# Shaping a nanobody against a HigB toxin

The target was a HigB family toxin from a Pasteurellaceae type II toxin-antitoxin system, and the binder was a 121-residue nanobody.

Target sequence: MIILGKNKLYAYVKKHPNAKSSIEDWIAIMETVQFKKPQDIKDCFRSVDFLAKNHCIFNISGNNHRLFVKVVYVAGNMIVRWIGTHSEYDKVDFNKLIDKGESNETIN

Starting nanobody: EVQLVESGGGLVQAGGSLRLSCAASGRTSGILMIGWFRQAPGKERTFVARILWLAPYTYYADSVKGRFTISRDNAKNTVYLQMNSLKPEDTAIYYCAAQVGWNGDDEFDYWGQGTQVTVSS

The site combined a helical stretch of the target, from S21 to T32, with residues K42 to R46 and I60 to G62. Numbering runs sequentially along each chain, without an antibody scheme, and mutations always refer to the nanobody.

Every structure and outcome here came from prediction, and none from a bench experiment. Each variant was built on and compared with the parent sequence, the best design up to that point. The starting nanobody had no reliable pose on the toxin.

## 1. M33N/L52Y/Y59R

M33N in CDR1, with L52Y/Y59R in CDR2, was predicted to impair binding. Neither parent nor variant settled into a dependable pose, so no contacts could explain the decline. The starting sequence stayed.

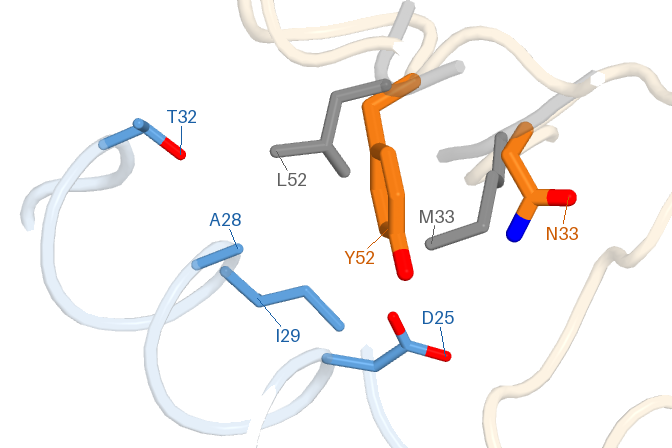
L52Y/M33N near target D25, A28, I29 and T32, with old side chains gray, new ones orange and target residues blue. Each close-up shows one of several predicted models, with close polar atoms joined by dashes; some don't hold up in repeat predictions, and the text doesn't count them.

## 2. R50N/G101S

Predicted binding fell with R50N/G101S, which removed a positive charge from CDR2 and added a hydroxyl to CDR3. The pose remained uncertain and the cause unclear. Both mutations were dropped.

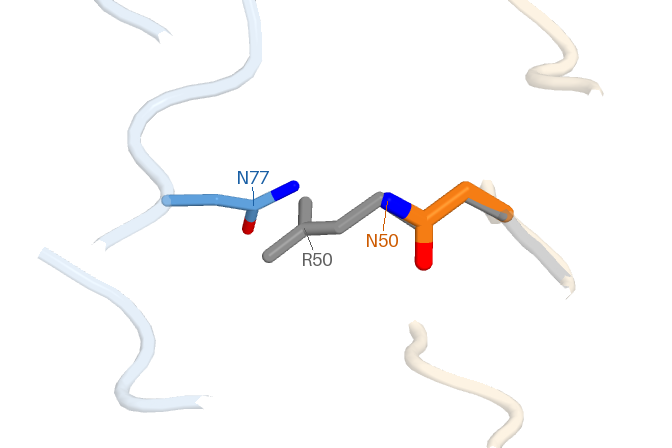
R50N and target N77, with the old binder laid onto the new pose.

## 3. L32I/W102F

L32I/W102F was predicted to improve binding, and a credible pose emerged. In CDR1, I32 rested against target C44. In CDR3, F102 nestled among target D25, W26, I29 and F45, while its backbone hydrogen-bonded to the backbones of C44 and R46.

Phenylalanine may have fitted this largely hydrophobic pocket better than bulkier tryptophan, although I32 could also have contributed. This variant became the parent sequence.

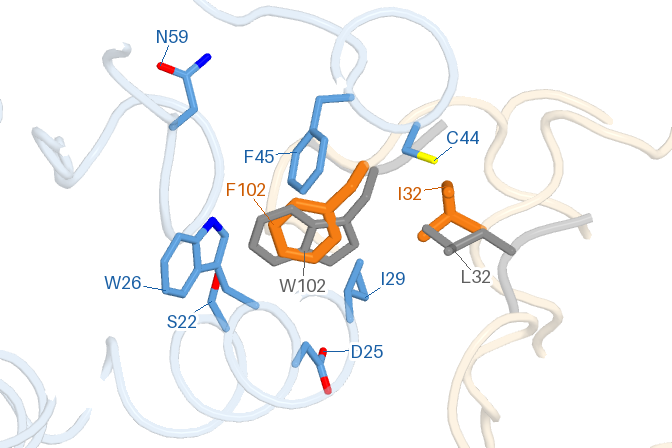
W102F/L32I with target D25, W26, I29, C44 and F45.

## 4. Y57N/N103D/D105G

Y57N/N103D/D105G improved predicted binding. In CDR2, Y57 had leaned on target E24 and A28, whereas N57 hydrogen-bonded to D25 and the E24 backbone. In CDR3, D103 kept asparagine's contacts with target R46 and G62, adding a salt bridge to R46 and a backbone bond to S61.

G105 only grazed the target where D105 had pressed on G62, and the nanobody's G104 lost its backbone bond to S61. The new polar pairings plausibly outweighed these losses, and all three mutations were carried forward.

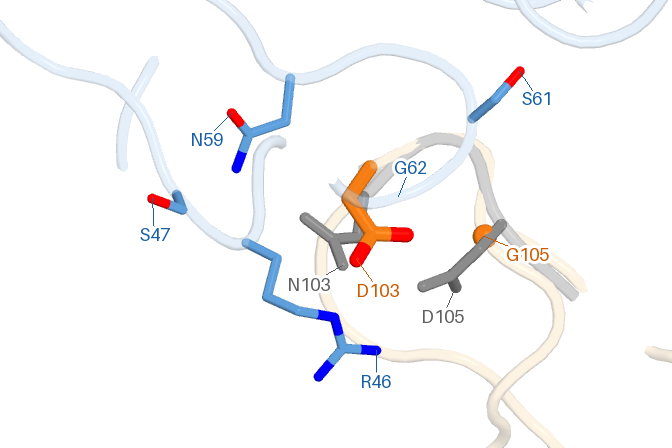
N103D/D105G with target R46, S61 and G62.

## 5. R50N/D109M

R50N/D109M was predicted to impair binding severely. In the parent sequence, R50 in CDR2 formed a salt bridge with target D25, and D109 in CDR3 formed one with target R46. Neutral replacements could supply neither, which probably explained why the pose became unreliable. The variant was discarded.

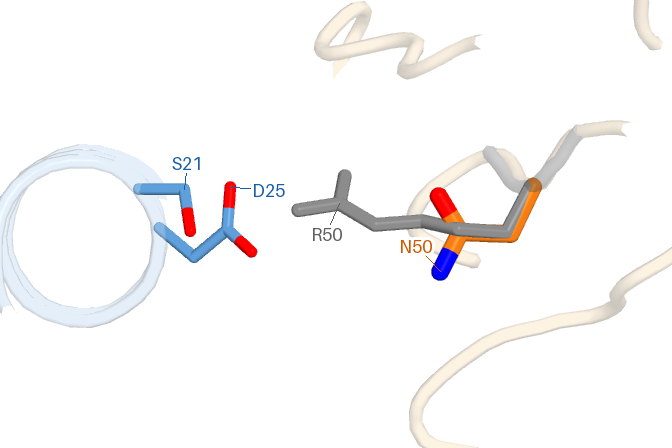
R50N with target S21 and D25, the variant laid onto the earlier design's pose.

## 6. L52G/N57Q

The CDR2 pair L52G/N57Q weakened predicted binding. Glycine gave up leucine's packing against target D25, and the longer Q57 merely brushed D25 and A28, without asparagine's hydrogen bonds. The nanobody's Y59 gained contacts with S21 and D25, but these apparently did not compensate. The parent sequence stood.

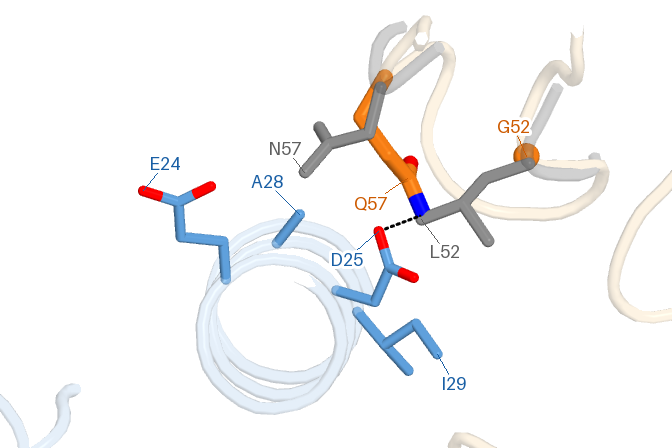
N57Q/L52G with target E24, D25, A28 and I29.

## 7. A55R/D103E

A steep drop in predicted binding followed A55R/D103E, and no trustworthy pose remained. A55 in CDR2 had sat against target A28, where arginine may have been too large. Glutamate preserved the charge at 103, but its extra length may have upset the simultaneous fit to target R46, S61 and G62. Neither was kept.

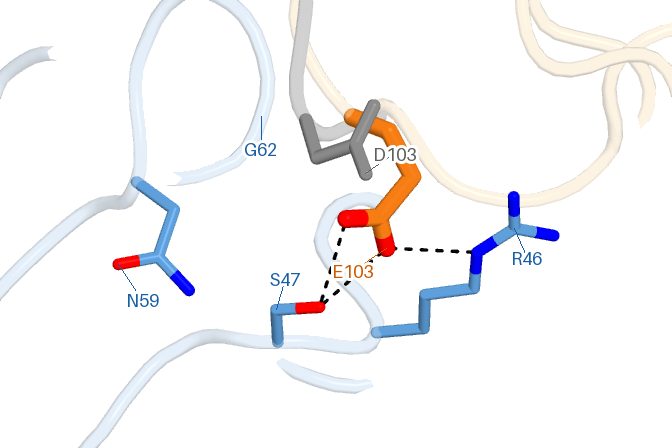
D103E with target R46, S47, N59 and G62.

## 8. I32W/L54R/A55F

I32W/L54R/A55F was predicted to impair binding greatly and was rejected. The original side chains had touched target C44, V33 and A28, respectively. All three replacements were larger, and one put a charge beside a valine. Crowding was a plausible cause, though the variant had no clear pose to confirm it.

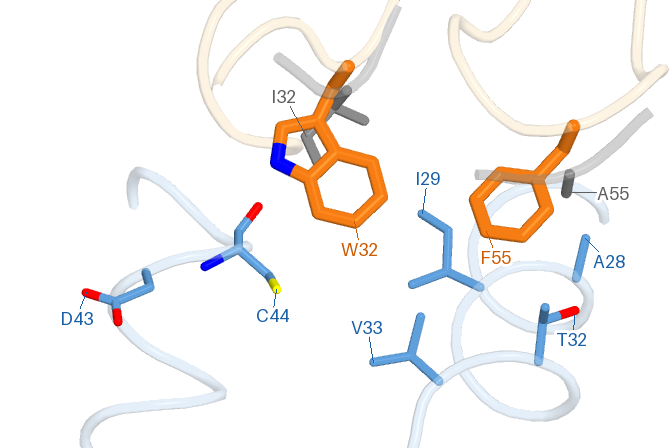
A55F/I32W with target A28, I29, T32, V33 and C44.

## 9. L52V/D103Y/D109I

With L52V/D103Y/D109I, predicted binding deteriorated sharply and the pose became uncertain. Both aspartates that had paired with target R46 were gone, and the leucine against D25 was shortened. Leaving R46 without those acidic partners seemed the likeliest problem. The parent sequence was retained.

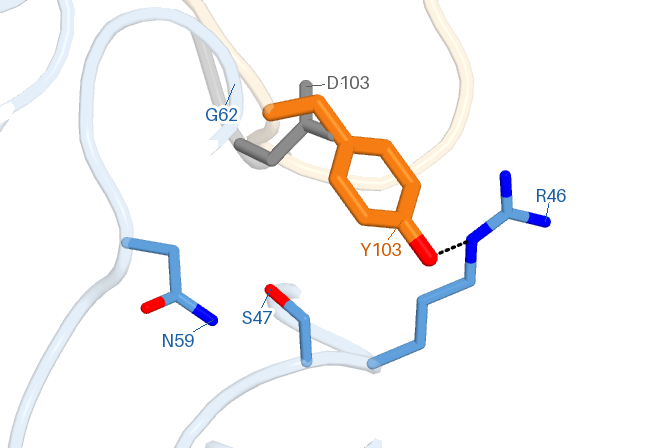
D103Y with target R46, S47, N59 and G62.

## 10. F102Y/E107R

F102Y/E107R, both in CDR3, was predicted to impair binding. Tyrosine kept most of phenylalanine's contacts and hydrogen-bonded to the backbone of target S22, but no longer packed against W26. Neighboring D103 lost its backbone bond to S61 and its packing on G62.

E107 had lightly touched target R46, while R107 made no lasting contact. The added hydroxyl may have shifted the loop, or the positive charge may have been unwelcome near R46. Both were set aside.

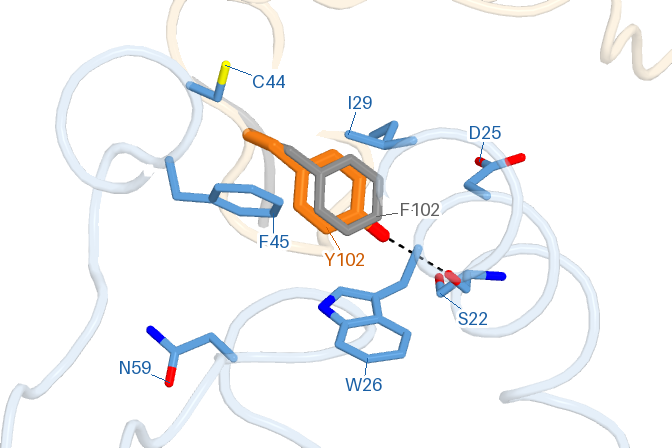
F102Y with target S22, D25, W26, I29 and F45.

## 11. I32T/G104M

Binding was predicted to suffer with I32T/G104M. Threonine lost isoleucine's contact with target C44. G104 had offered a backbone hydrogen bond to target S22, whereas methionine packed against S22, D25, W26 and I60.

Meanwhile, the nanobody's F102 lost D25 and W26, and D103 lost its bond to S61. Methionine seemed to compete with F102 for the same surface. The variant was not kept.

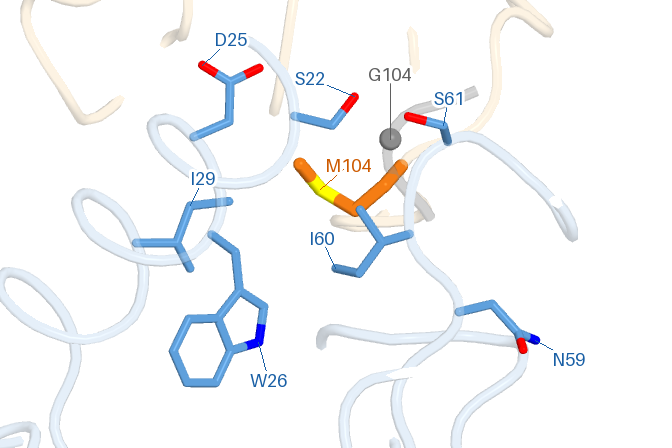
G104M with target S22, D25, W26 and I60.

## 12. A55W/G101D

A55W/G101D caused a large loss in predicted binding and left no reliable pose. Like arginine and phenylalanine before it, tryptophan may have been too bulky beside target A28. Aspartate also introduced a charge where glycine had skimmed target C44, F45 and R46. Their effects could not be separated, and both were discarded.

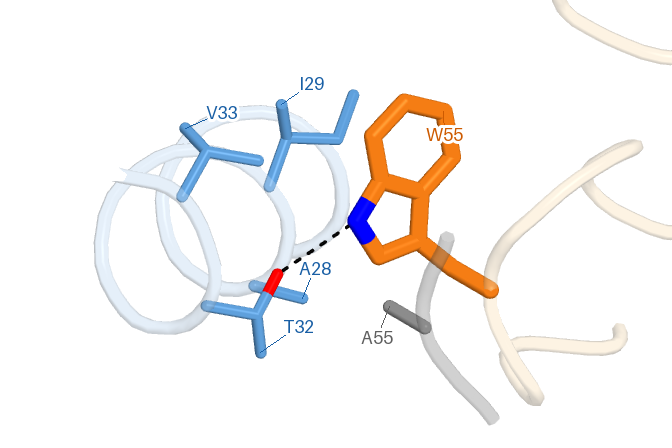
A55W with target A28, I29, T32 and V33.

## 13. L54N/G101K

L54N/G101K was predicted to improve binding substantially. Where glycine had made only glancing contact, K101 packed against target F45 and R46, hydrogen-bonded to the K42 backbone and bonded to R46 through its own backbone. Lysine's long chain and amine tip suited a surface offering both packing and a backbone carbonyl.

N54 gave up leucine's contact with target V33 and just reached T32. Elsewhere, the nanobody's I32 moved from C44 to I29, and R50 and Y59 engaged S21, while A55 left A28 and V100 lost its bond to R46. The contacts suggested K101 as the main contributor, but it was never tested alone. This became the parent sequence.

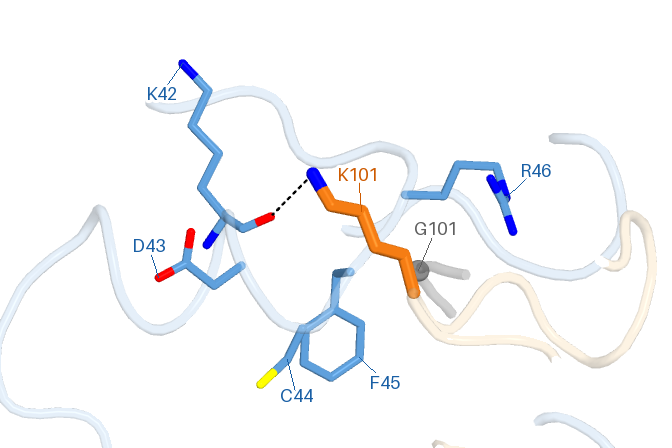
G101K with target K42, C44, F45 and R46.

## 14. R50A/N54D

Predicted binding fell steeply with R50A/N54D, and the pose was no longer dependable. Alanine could replace neither R50's salt bridge to target D25 nor its hydrogen bond to S21. That probably mattered more than changing the peripheral N54, though an added acid might also have hurt. Neither mutation was adopted.

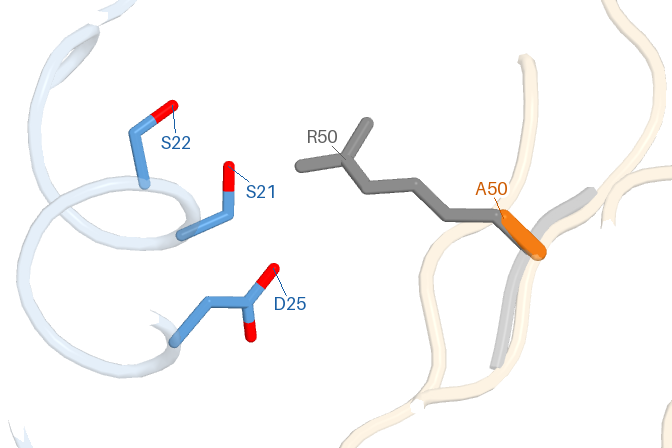
R50A with target S21, S22 and D25, the variant laid onto the earlier design's pose.

## 15. Y59L/F102N

Y59L/F102N was predicted to impair binding heavily. N102 preserved the backbone bonds to target C44 and R46 and still touched F45, but lost D25, W26 and I29. L59 scarcely reached S21, where tyrosine had packed.

The nanobody's R50, D103 and E107 also lost hydrogen bonds, while G104 gained backbone bonds to S61 and G62. Backbone pairing apparently could not make up for the missing aromatic rings. The parent sequence remained.

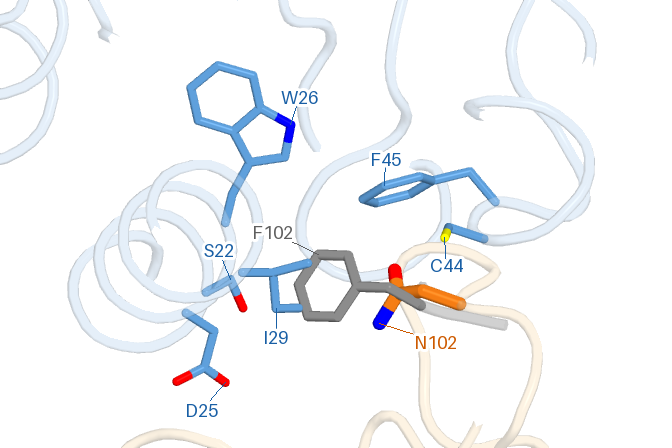
F102N with target D25, W26, I29, C44 and F45.

## 16. L52I/F102G

L52I/F102G markedly weakened predicted binding, leaving no convincing pose. Glycine removed the ring that had filled the target's pocket, the likelier cause. Isoleucine's different branching may also have disturbed L52's packing against target D25 and I29. The variant was rejected.

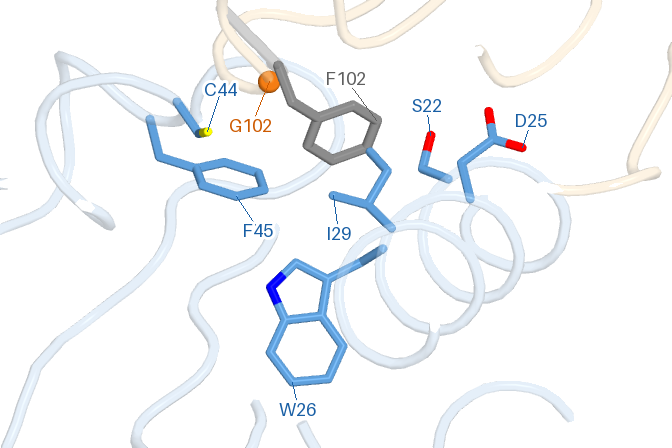
F102G with target D25, W26, I29, C44 and F45.

## What this target wants from a binder

The best design was variant 13, carrying L32I/L54N/Y57N/G101K/W102F/N103D/D105G. It had a confidently modelled interface and far better predicted binding than the start.

Final nanobody: EVQLVESGGGLVQAGGSLRLSCAASGRTSGIIMIGWFRQAPGKERTFVARILWNAPNTYYADSVKGRFTISRDNAKNTVYLQMNSLKPEDTAIYYCAAQVKFDGGDEFDYWGQGTQVTVSS

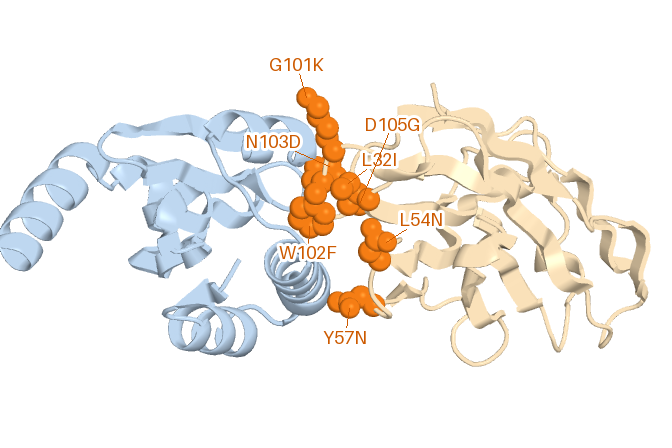
The final complex, with the target pale blue, the nanobody pale orange and side chains that differ from the start shown as orange spheres.

Because mutations always came in groups, preferences at single positions remained inferences. The predictions favored a CDR3 with phenylalanine at 102, set among target D25, W26, I29 and F45. Beside it, they favored lysine at 101, reaching the K42 backbone, and aspartates at 103 and 109, pairing with R46.

Along the target helix, they favored arginine at 50 to complement D25 and a short amide at 57 for hydrogen bonding. Isoleucine at 32 and leucine at 52 supplied hydrophobic packing against I29, and tyrosine at 59 covered S21.

They disfavored variants that removed the charged partners of target D25 or R46, replaced F102 with something smaller or more polar, or added bulk at nanobody positions 55 and 104.